Q: How does an antibody grip a site where acidic side chains sit right beside exposed hydrophobic ones? Carboxylates are costly to bury without a partner, while greasy groups prefer to be covered. The target is an acyl carrier protein from Nonomuraea, and the binder is an antibody Fv, numbered sequentially along each chain.

Target: MTTATIDTNALRQILTANLGLDEDVLDDSWDTSLAELGVDSIGVLELQTVIEQKYRVALPETAGELSPAEIYDLVANGG

Starting design: VH: DVQLQESGPGLVKPSQSLSLTCSVTGYSITSGDVWSWIRQFPGNKLEWMGYINHNGITSFNPSLKSRFSITRDTSKNQFFLKLNSVTTEDTATYYCTRISRKTEGMDFWGQGTSVTVSS VL: DIQLTQTTSSLSASLGDRVTISCRASQDVSNYLNWYQQKPDGTVKLLIYYASRLHSGVPSRFTASGSGRDYSLAISNLEQEDIATYFCQQVLYRALTFGGGTKLEIK

The two are predicted to dock like this:
């Protein structure tokens, strides 16, 4: 097992499969905040846990205000 | 009716592991809601320890530094807490709860189980 | 961690009174704030979710309001069954946190 390096497909699968976002909505809204995409606070907690486990990056307490693009950048840059 | 019941030892020695079971009836732990452990210290302070969701993904209180794990057995409709290397500061009443995705509130709680860590 | 402060740890009131319990968060929790009732026997019930929404089966004499960092729970027409400790709880970010509790006694 390699230490994971995030790519956009991996993040997309987390957002769709784990958090339940619609693939079509996500594809058109990569720069829209998770809160505006309808991710509830429990979904944000789930995201934080998955990202920390897979990529060893701690997302901020306000991760729900971030877009998928901003989350990708945080994880790709190590935090 | 959804019911949660904690079970496990009431007395644990320091440095041992604490293992607790939450048995759930009336609702499947795979049905979309979230299953959580809470403890209440002497003096009434409540501390959220973590949860396991309907897919088996866990989230935990970062301040607890991975001293514990939350797992489940979907065939028995149970989820578990294991807390390693306990000290007297882990003496508390332990509750299991359901977090409803509809309300984001803990809408069902077990009765609580008292755990004392003592020599 | 987001701290929730309930500055009143204990209060005493008479049957039929109205009481208000306050909860202040260390940061904006955007209405992701719940209220719980813990009876003396240890049983816990959800009263209010999302700052002001009454949970199913909870009497309408329980109301709640607030926004940002400041939230309150009000109990009207106090009854004997309202003897309990009341906790606020935020669910916006991981380390879900609770207030210190406010114990209500009826005298």
């Amino acid at each position: 097992m390699t230490t994971a390096t995030i790519d956009t497909n991996a993040l997309r699968q987390i957002l769709t499969a784990n958090l339940g976002l619609d693939e079509d909505v996500l594809d058109d809204s990569w720069d829209t905040s998770l809160a505006e995409l309808g991710v509830d606070s429990i979904g944000v907690l789930e995201l934080q846990t998955v990202i920390e486990q897979k990529y060893r990056v701690a997302l901020p307490e306000t991760a729900g205000e971030l877009s998928p693009a901003e989350i990708y950048d945080l994880v790709a840059n190590g935090g | 009716d959804v019911q949660l019941q904690e079970s496990g030892p009431g007395l644990v020695k320091p440095s041992q592991s604490l293992s607790l079971t939450c048995s759930v009836t009336g609702y499947s732990i795979t049905s979309g809601d979230v299953w959580s452990w809470i403890r209440q210290f002497p003096g009434n302070k409540l501390e959220w320890m973590g949860y396991i969701n309907h897919n088996g993904i866990t989230s935990f209180n970062p301040s607890l530094k991975s001293r514990f794990s939350i797992t489940r057995d979907t065939s028995k409709n149970q989820f578990f807490l294991k807390l390693n290397s306990v000290t007297t500061e882990d003496t508390a009443t332990y509750y299991c709860t359901r977090i409803s995705r509809k309300t984001e509130g803990m809408d069902f709680w077990g009765q609580g189980t008292s755990v004392t860590v003592s020599s | 961690d987001i701290q929730l402060t309930q500055t009143t740890s204990s209060l005493s009131a008479s049957l039929g009174d109205r009481v208000t319990i306050s909860c202040r968060a260390s940061q904006d929790v955007s209405n992701y704030l719940n209220w719980y009732q813990q009876k003396p026997d240890g049983t816990v019930k959800l009263l209010i979710y999302y700052a002001s929404r009454l949970h199913s089966g909870v009497p309408s004499r329980f109301t709640a309001s607030g926004s940002g960092r400041d939230y309150s729970l009000a109990i009207s027409n106090l009854e004997q069954e309202d003897i309990a400790t009341y906790f606020c709880q935020q669910v916006l970010y991981r380390a879900l946190t609770f207030g210190g509790g406010t114990k209500l006694e009826i005298k």

A: That has to be worked out position by position. All the structures and outcomes here are computed predictions of the interface, not measurements.

Q: Heavy-chain Arg101 forms salt bridges with target Asp40 and Glu46 and rests against Ile42. What's the binding verdict on R101Y?

A: Unfavorable: weaker predicted binding. The mutant cannot be placed reliably on the target, so its contacts are unknown, though tyrosine lacks the charge for those bridges.

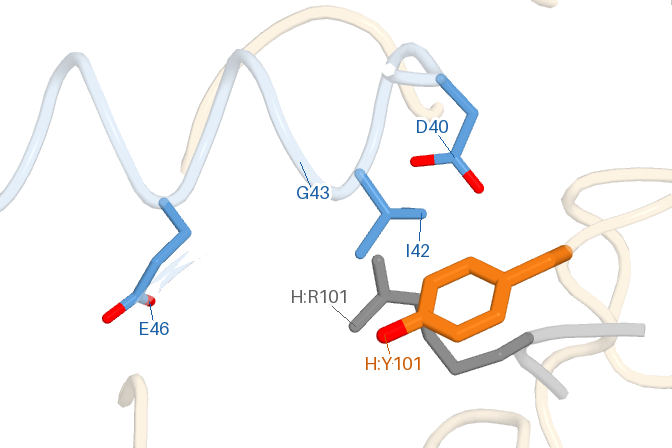
Heavy-chain R101Y, with the old side chain gray, the new one orange and target Asp40, Ile42 and Glu46 blue. In every panel, a dashed line is a polar contact in that particular model; the discussion ignores those that don't recur across predictions.

Q: Heavy-chain Phe60 only grazes target Thr49. What is the expected affinity change for F60Y?

A: None to speak of, so the starting design stays. The tyrosine finds no lasting contact, suggesting a peripheral position.

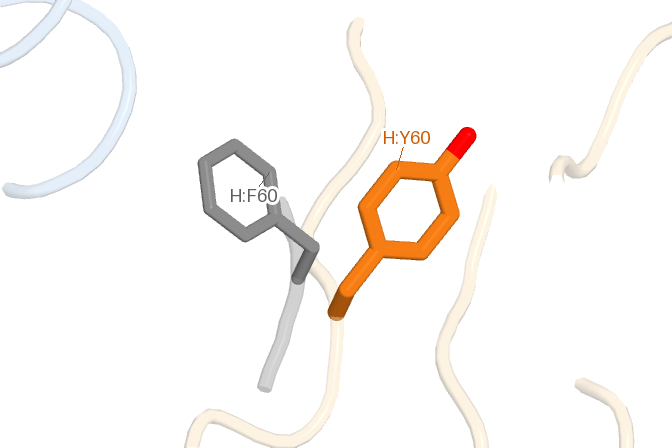
Heavy-chain F60Y, with no target residue near enough to show.

Q: Heavy-chain Tyr51 hydrogen-bonds to the target backbone at Ile42 and Glu46 and leans on Glu46. Is Y51F expected to enhance or reduce affinity?

A: It is expected to enhance it greatly, and this becomes the best design so far. Phenylalanine lies against target Ile42, Leu45 and Glu46, while light-chain Arg94 trades its bond to target Thr49 for contacts with Gln48 and Glu61. Burying the hydroxyl on this largely hydrophobic patch probably costs more than its hydrogen bonds repay.

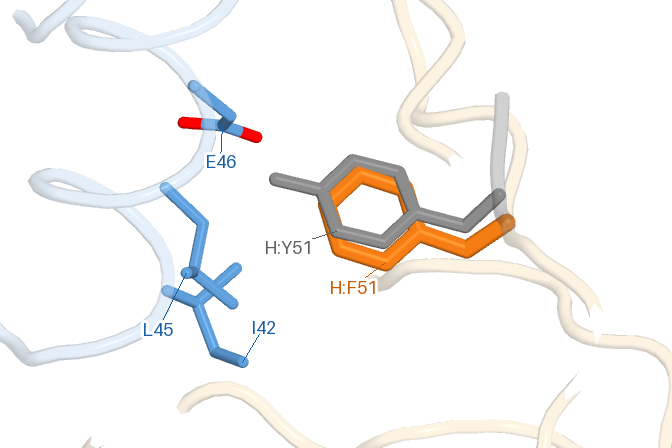
Heavy-chain Y51F beside target Ile42, Leu45 and Glu46.

Q: With Y51F carried forward, what's the verdict on heavy-chain R101A, at the arginine bridging target Asp40 and Glu46?

A: Unfavorable: much weaker predicted binding. Alanine hardly reaches Asp40, and heavy-chain Ile99 also loses touch with target Ile42. Both acids presumably miss their positive partner.

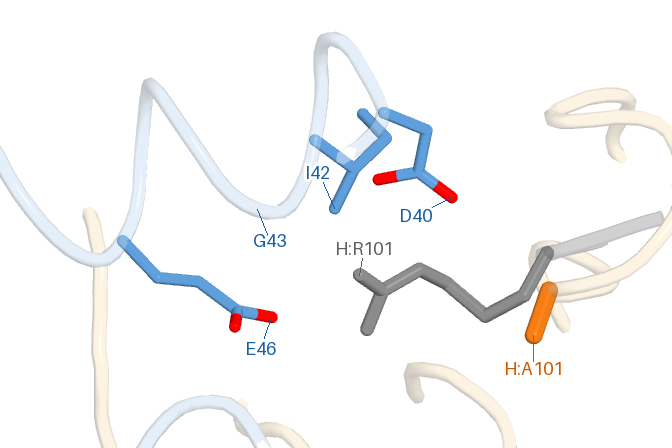
Heavy-chain R101A beside target Asp40, Ile42 and Glu46.

Q: That arginine touches target Ile42 as well as the acids. What affinity change is expected for heavy-chain R101K?

A: A decrease. Lysine keeps both salt bridges but loses the Ile42 contact, which suggests that charge is only part of what arginine supplies.

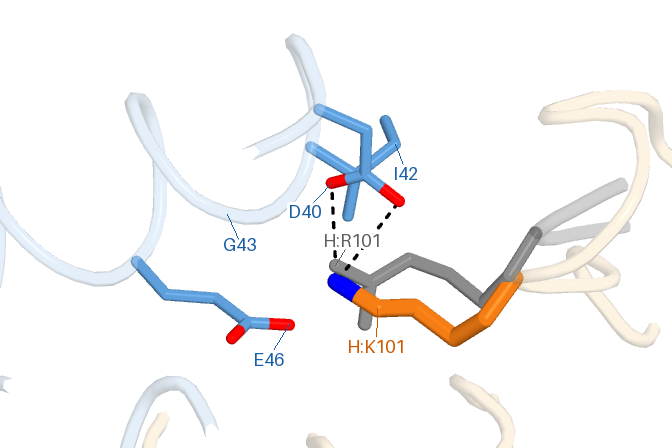
Heavy-chain R101K beside target Asp40, Ile42 and Glu46.

Q: Heavy-chain Thr58 just brushes target Thr49 and Gln53. Should T58S be affinity-enhancing or affinity-reducing?

A: It is expected to be neither, and is not kept. Serine brushes the same residues, so the threonine methyl seems to matter little.

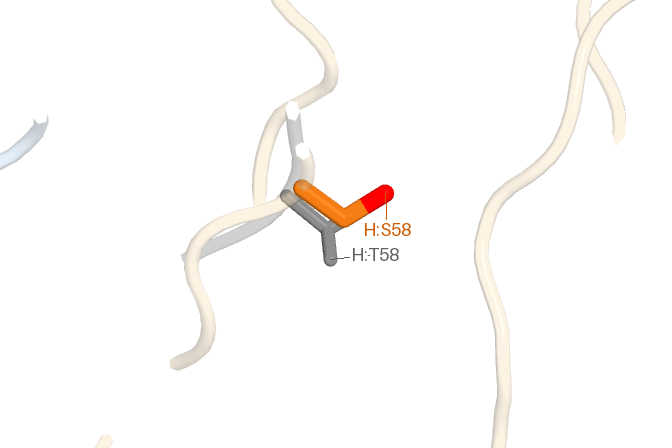
Heavy-chain T58S, with no target residue near enough to show.

Q: Heavy-chain Glu104 sits against target Asp40, a like charge, and hydrogen-bonds to Ser41 and the backbone of Ser41 and Ile42. What's the verdict on E104Q?

A: Indifferent: no real predicted change, so glutamate stays. Glutamine hydrogen-bonds to Asp40 and touches it and Ile42, but gives up the earlier bonds. That loss may cancel the relief from repulsion.

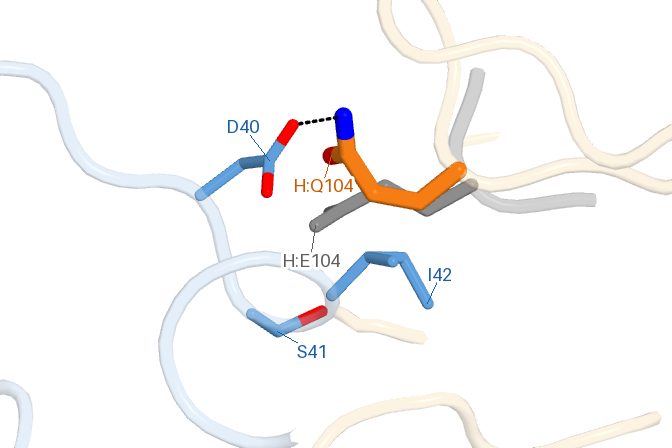
Heavy-chain E104Q beside target Asp40, Ser41 and Ile42.

Q: What is the expected affinity change for heavy-chain R101N, where arginine spans target Asp40, Ile42 and Glu46?

A: A large decrease. Asparagine makes only glancing contact with Asp40, and light-chain Arg94 slips off target Leu45, Gln48 and Glu61. A short, neutral amide apparently lacks both the reach and the charge.

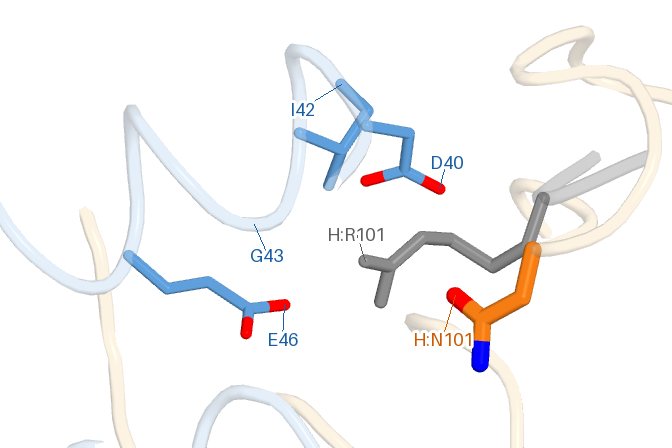
Heavy-chain R101N beside target Asp40, Ile42 and Glu46.

Q: Heavy-chain Phe51 covers target Ile42, Leu45 and Glu46. Would F51H enhance or reduce affinity?

A: It is expected to reduce it. Histidine retains only the Ile42 contact. As with tyrosine, a more polar ring seems less suited to this patch.

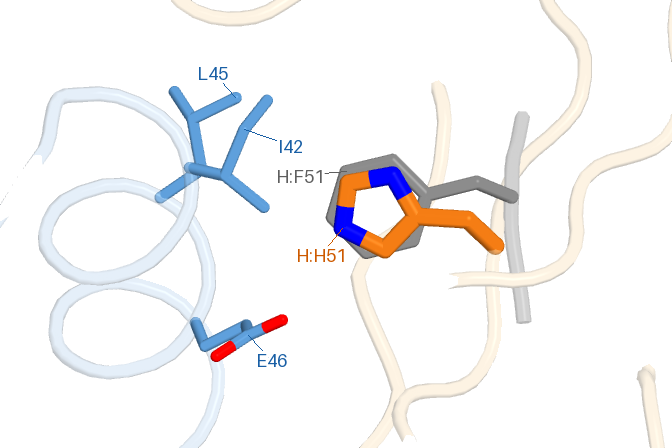
Heavy-chain F51H beside target Ile42, Leu45 and Glu46.

Q: Light-chain Val91 hydrogen-bonds through its backbone to target Ser41. What's the binding verdict on V91L?

A: Unfavorable: weaker modelled binding. Leucine keeps that bond and adds contact with target Ile42, while light-chain Arg94 loses its backbone bond to target Glu61. These contacts do not clearly explain the decline.

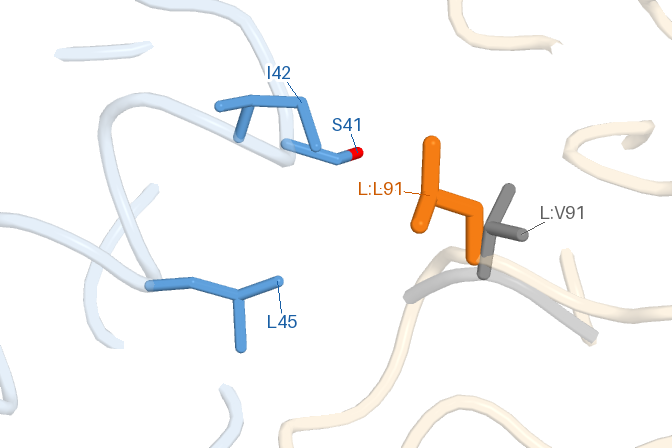
Light-chain V91L beside target Ser41, Ile42 and Leu45.

Q: Heavy-chain Glu104 still bonds to target Ser41, close to the negative Asp40. What affinity change is expected for E104I?

A: An increase, making this the best design so far. Isoleucine nestles against Asp40 and Ile42, and light-chain Tyr93 gains contact with target Thr62. Since glutamine also removes the charge without benefit, hydrophobic cover beside Ile42 probably makes the difference.

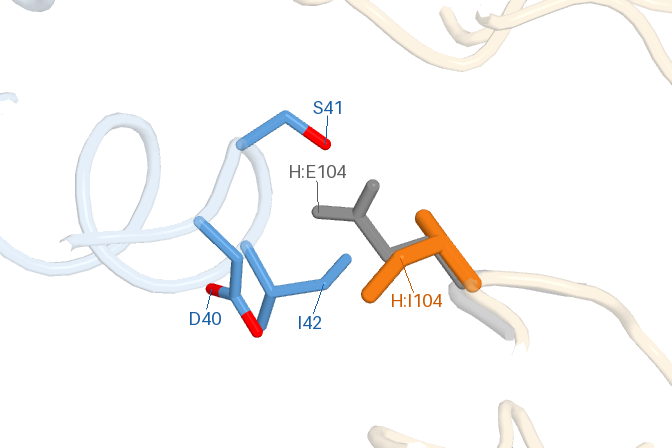
Heavy-chain E104I beside target Asp40, Ser41 and Ile42.

Q: With Y51F/E104I in the heavy chain, its Arg101 still meets target Asp40, Ile42 and Glu46. Is R101L enhancing or reducing?

A: It is expected to reduce affinity. Leucine holds the Ile42 contact but forms no salt bridges, the reverse of lysine. Each seems to do only part of arginine's job.

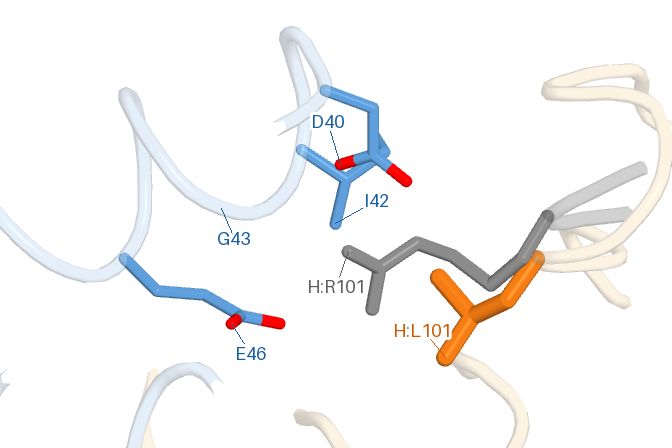
Heavy-chain R101L beside target Asp40, Ile42 and Glu46.

Q: Starting from those same arginine contacts, what's the verdict on heavy-chain R101G?

A: Unfavorable: far weaker predicted binding. No dependable bound arrangement emerges, but having no side chain plausibly forfeits both the charge pairing and the hydrophobic contact.

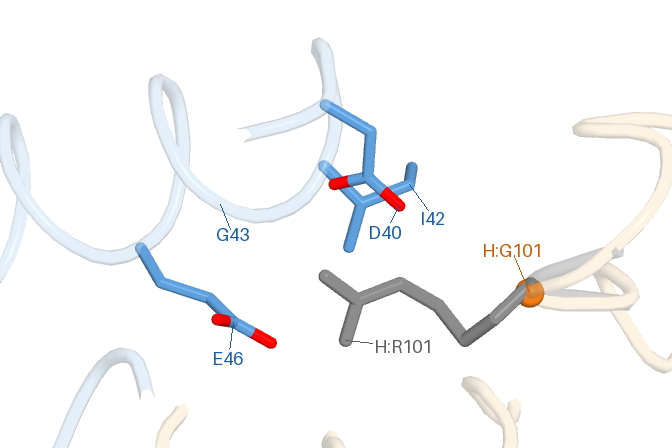
Heavy-chain R101G, overlaid on the earlier design's pose, beside target Asp40, Ile42 and Glu46.

Q: Heavy-chain Ser59 hydrogen-bonds to target Thr49. What is the expected affinity change for S59Y?

A: A decrease. Tyrosine bonds to target Asn18 and presses against Glu46 and Thr49, but Glu46 loses its salt bridge with heavy-chain Arg101 and its close fit with heavy-chain Asn53. The bulky ring may disrupt more than it adds.

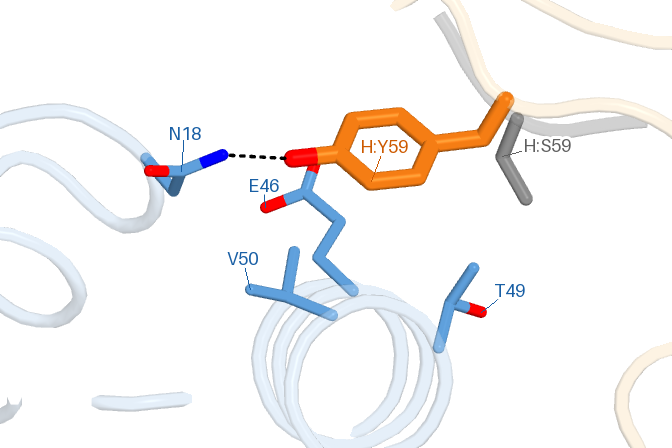
Heavy-chain S59Y, with the old binder overlaid on the new pose, beside target Asn18, Glu46 and Thr49.

Q: Heavy-chain Asn53 touches and hydrogen-bonds to target Glu46. Should N53H enhance or reduce affinity?

A: It is expected to reduce it. Histidine keeps both interactions and reaches target Ile42, and heavy-chain Asn55 gains a bond to Glu46. However, heavy-chain Arg101 loses its bridge to that acid, and heavy-chain Phe51 its contact. The larger ring probably crowds this network.

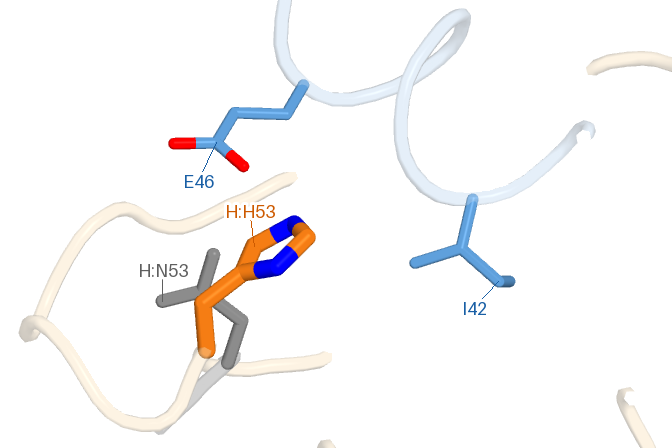
Heavy-chain N53H beside target Ile42 and Glu46.

Q: What's the binding verdict on heavy-chain S59R, at the serine bonded to target Thr49?

A: Unfavorable: much weaker predicted binding. Arginine still bonds to Thr49 and forms a salt bridge with target Glu52, which light-chain Arg94 then loses. Taken with the tyrosine mutant, this suggests little tolerance for bulk here, perhaps compounded by neighboring positive charges.

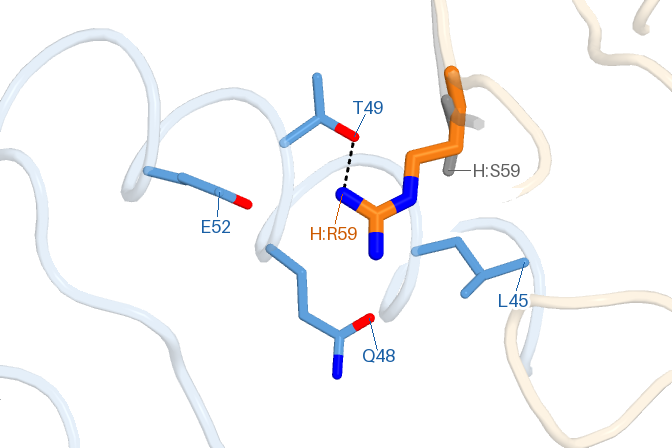
Heavy-chain S59R beside target Leu45, Gln48, Thr49 and Glu52.

Q: Light-chain Tyr93 lies against target Glu61 and Thr62. What affinity change is expected for Y93D?

A: A large decrease. Aspartate gives up the ring's contacts and puts a negative charge near Glu61, so lost surface and repulsion probably both contribute.

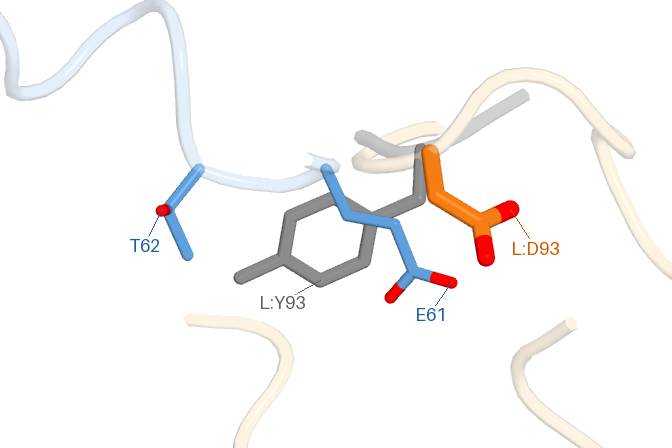
Light-chain Y93D beside target Glu61 and Thr62.

Q: Light-chain Arg94 touches target Leu45 and Gln48, forms a salt bridge with Glu52 and bonds through its backbone to Glu61. Is R94K enhancing or reducing?

A: It is expected to enhance affinity, giving the best design so far. Lysine retains only the Leu45 contact, while heavy-chain Ile57 gains one with target Thr49. With so much given up, the contacts do not explain the improvement.

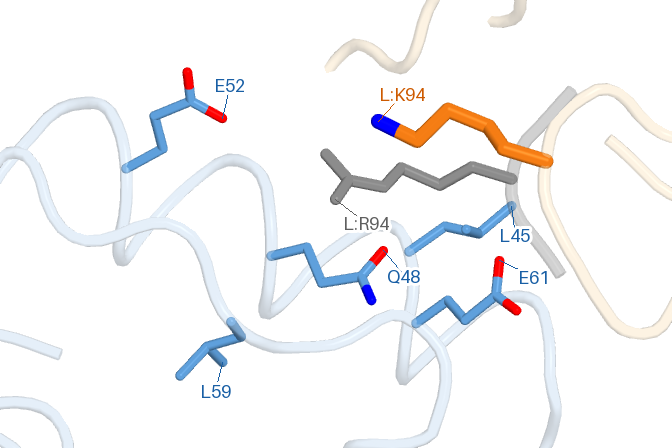
Light-chain R94K beside target Leu45, Gln48, Glu52 and Glu61.

Q: Which design is best overall?

A: The one combining heavy-chain Y51F/E104I with light-chain R94K. It is predicted to bind far better than the starting design, and its interface is modelled with confidence.

Final design: VH: DVQLQESGPGLVKPSQSLSLTCSVTGYSITSGDVWSWIRQFPGNKLEWMGFINHNGITSFNPSLKSRFSITRDTSKNQFFLKLNSVTTEDTATYYCTRISRKTIGMDFWGQGTSVTVSS VL: DIQLTQTTSSLSASLGDRVTISCRASQDVSNYLNWYQQKPDGTVKLLIYYASRLHSGVPSRFTASGSGRDYSLAISNLEQEDIATYFCQQVLYKALTFGGGTKLEIK

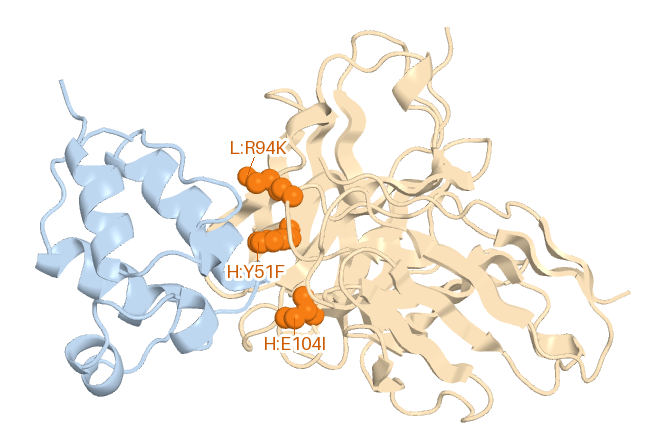
The whole final complex, with the target pale blue, the binder pale orange and the substituted side chains as orange spheres.

Q: So what does this target want from a binder?

A: The predictions favor hydrophobic cover over target Ile42 and Leu45, with a positive partner for Asp40 and Glu46. On the heavy chain, that means phenylalanine at 51, isoleucine at 104 alongside Ile99, and arginine at 101, which serves both acids and Ile42 as none of its replacements does. Compact polar residues suit heavy-chain 53 and 59, while conservative substitutions at 58 and 60 change little. On the light chain, the predictions favor valine over leucine at 91, tyrosine at 93 against target Glu61 and Thr62, and lysine over arginine at 94.

They disfavor polar rings at heavy-chain 51, short side chains at heavy-chain 101, an acid facing target Glu61, and extra bulk at heavy-chain 53 or 59, where new contacts come at the expense of existing salt bridges.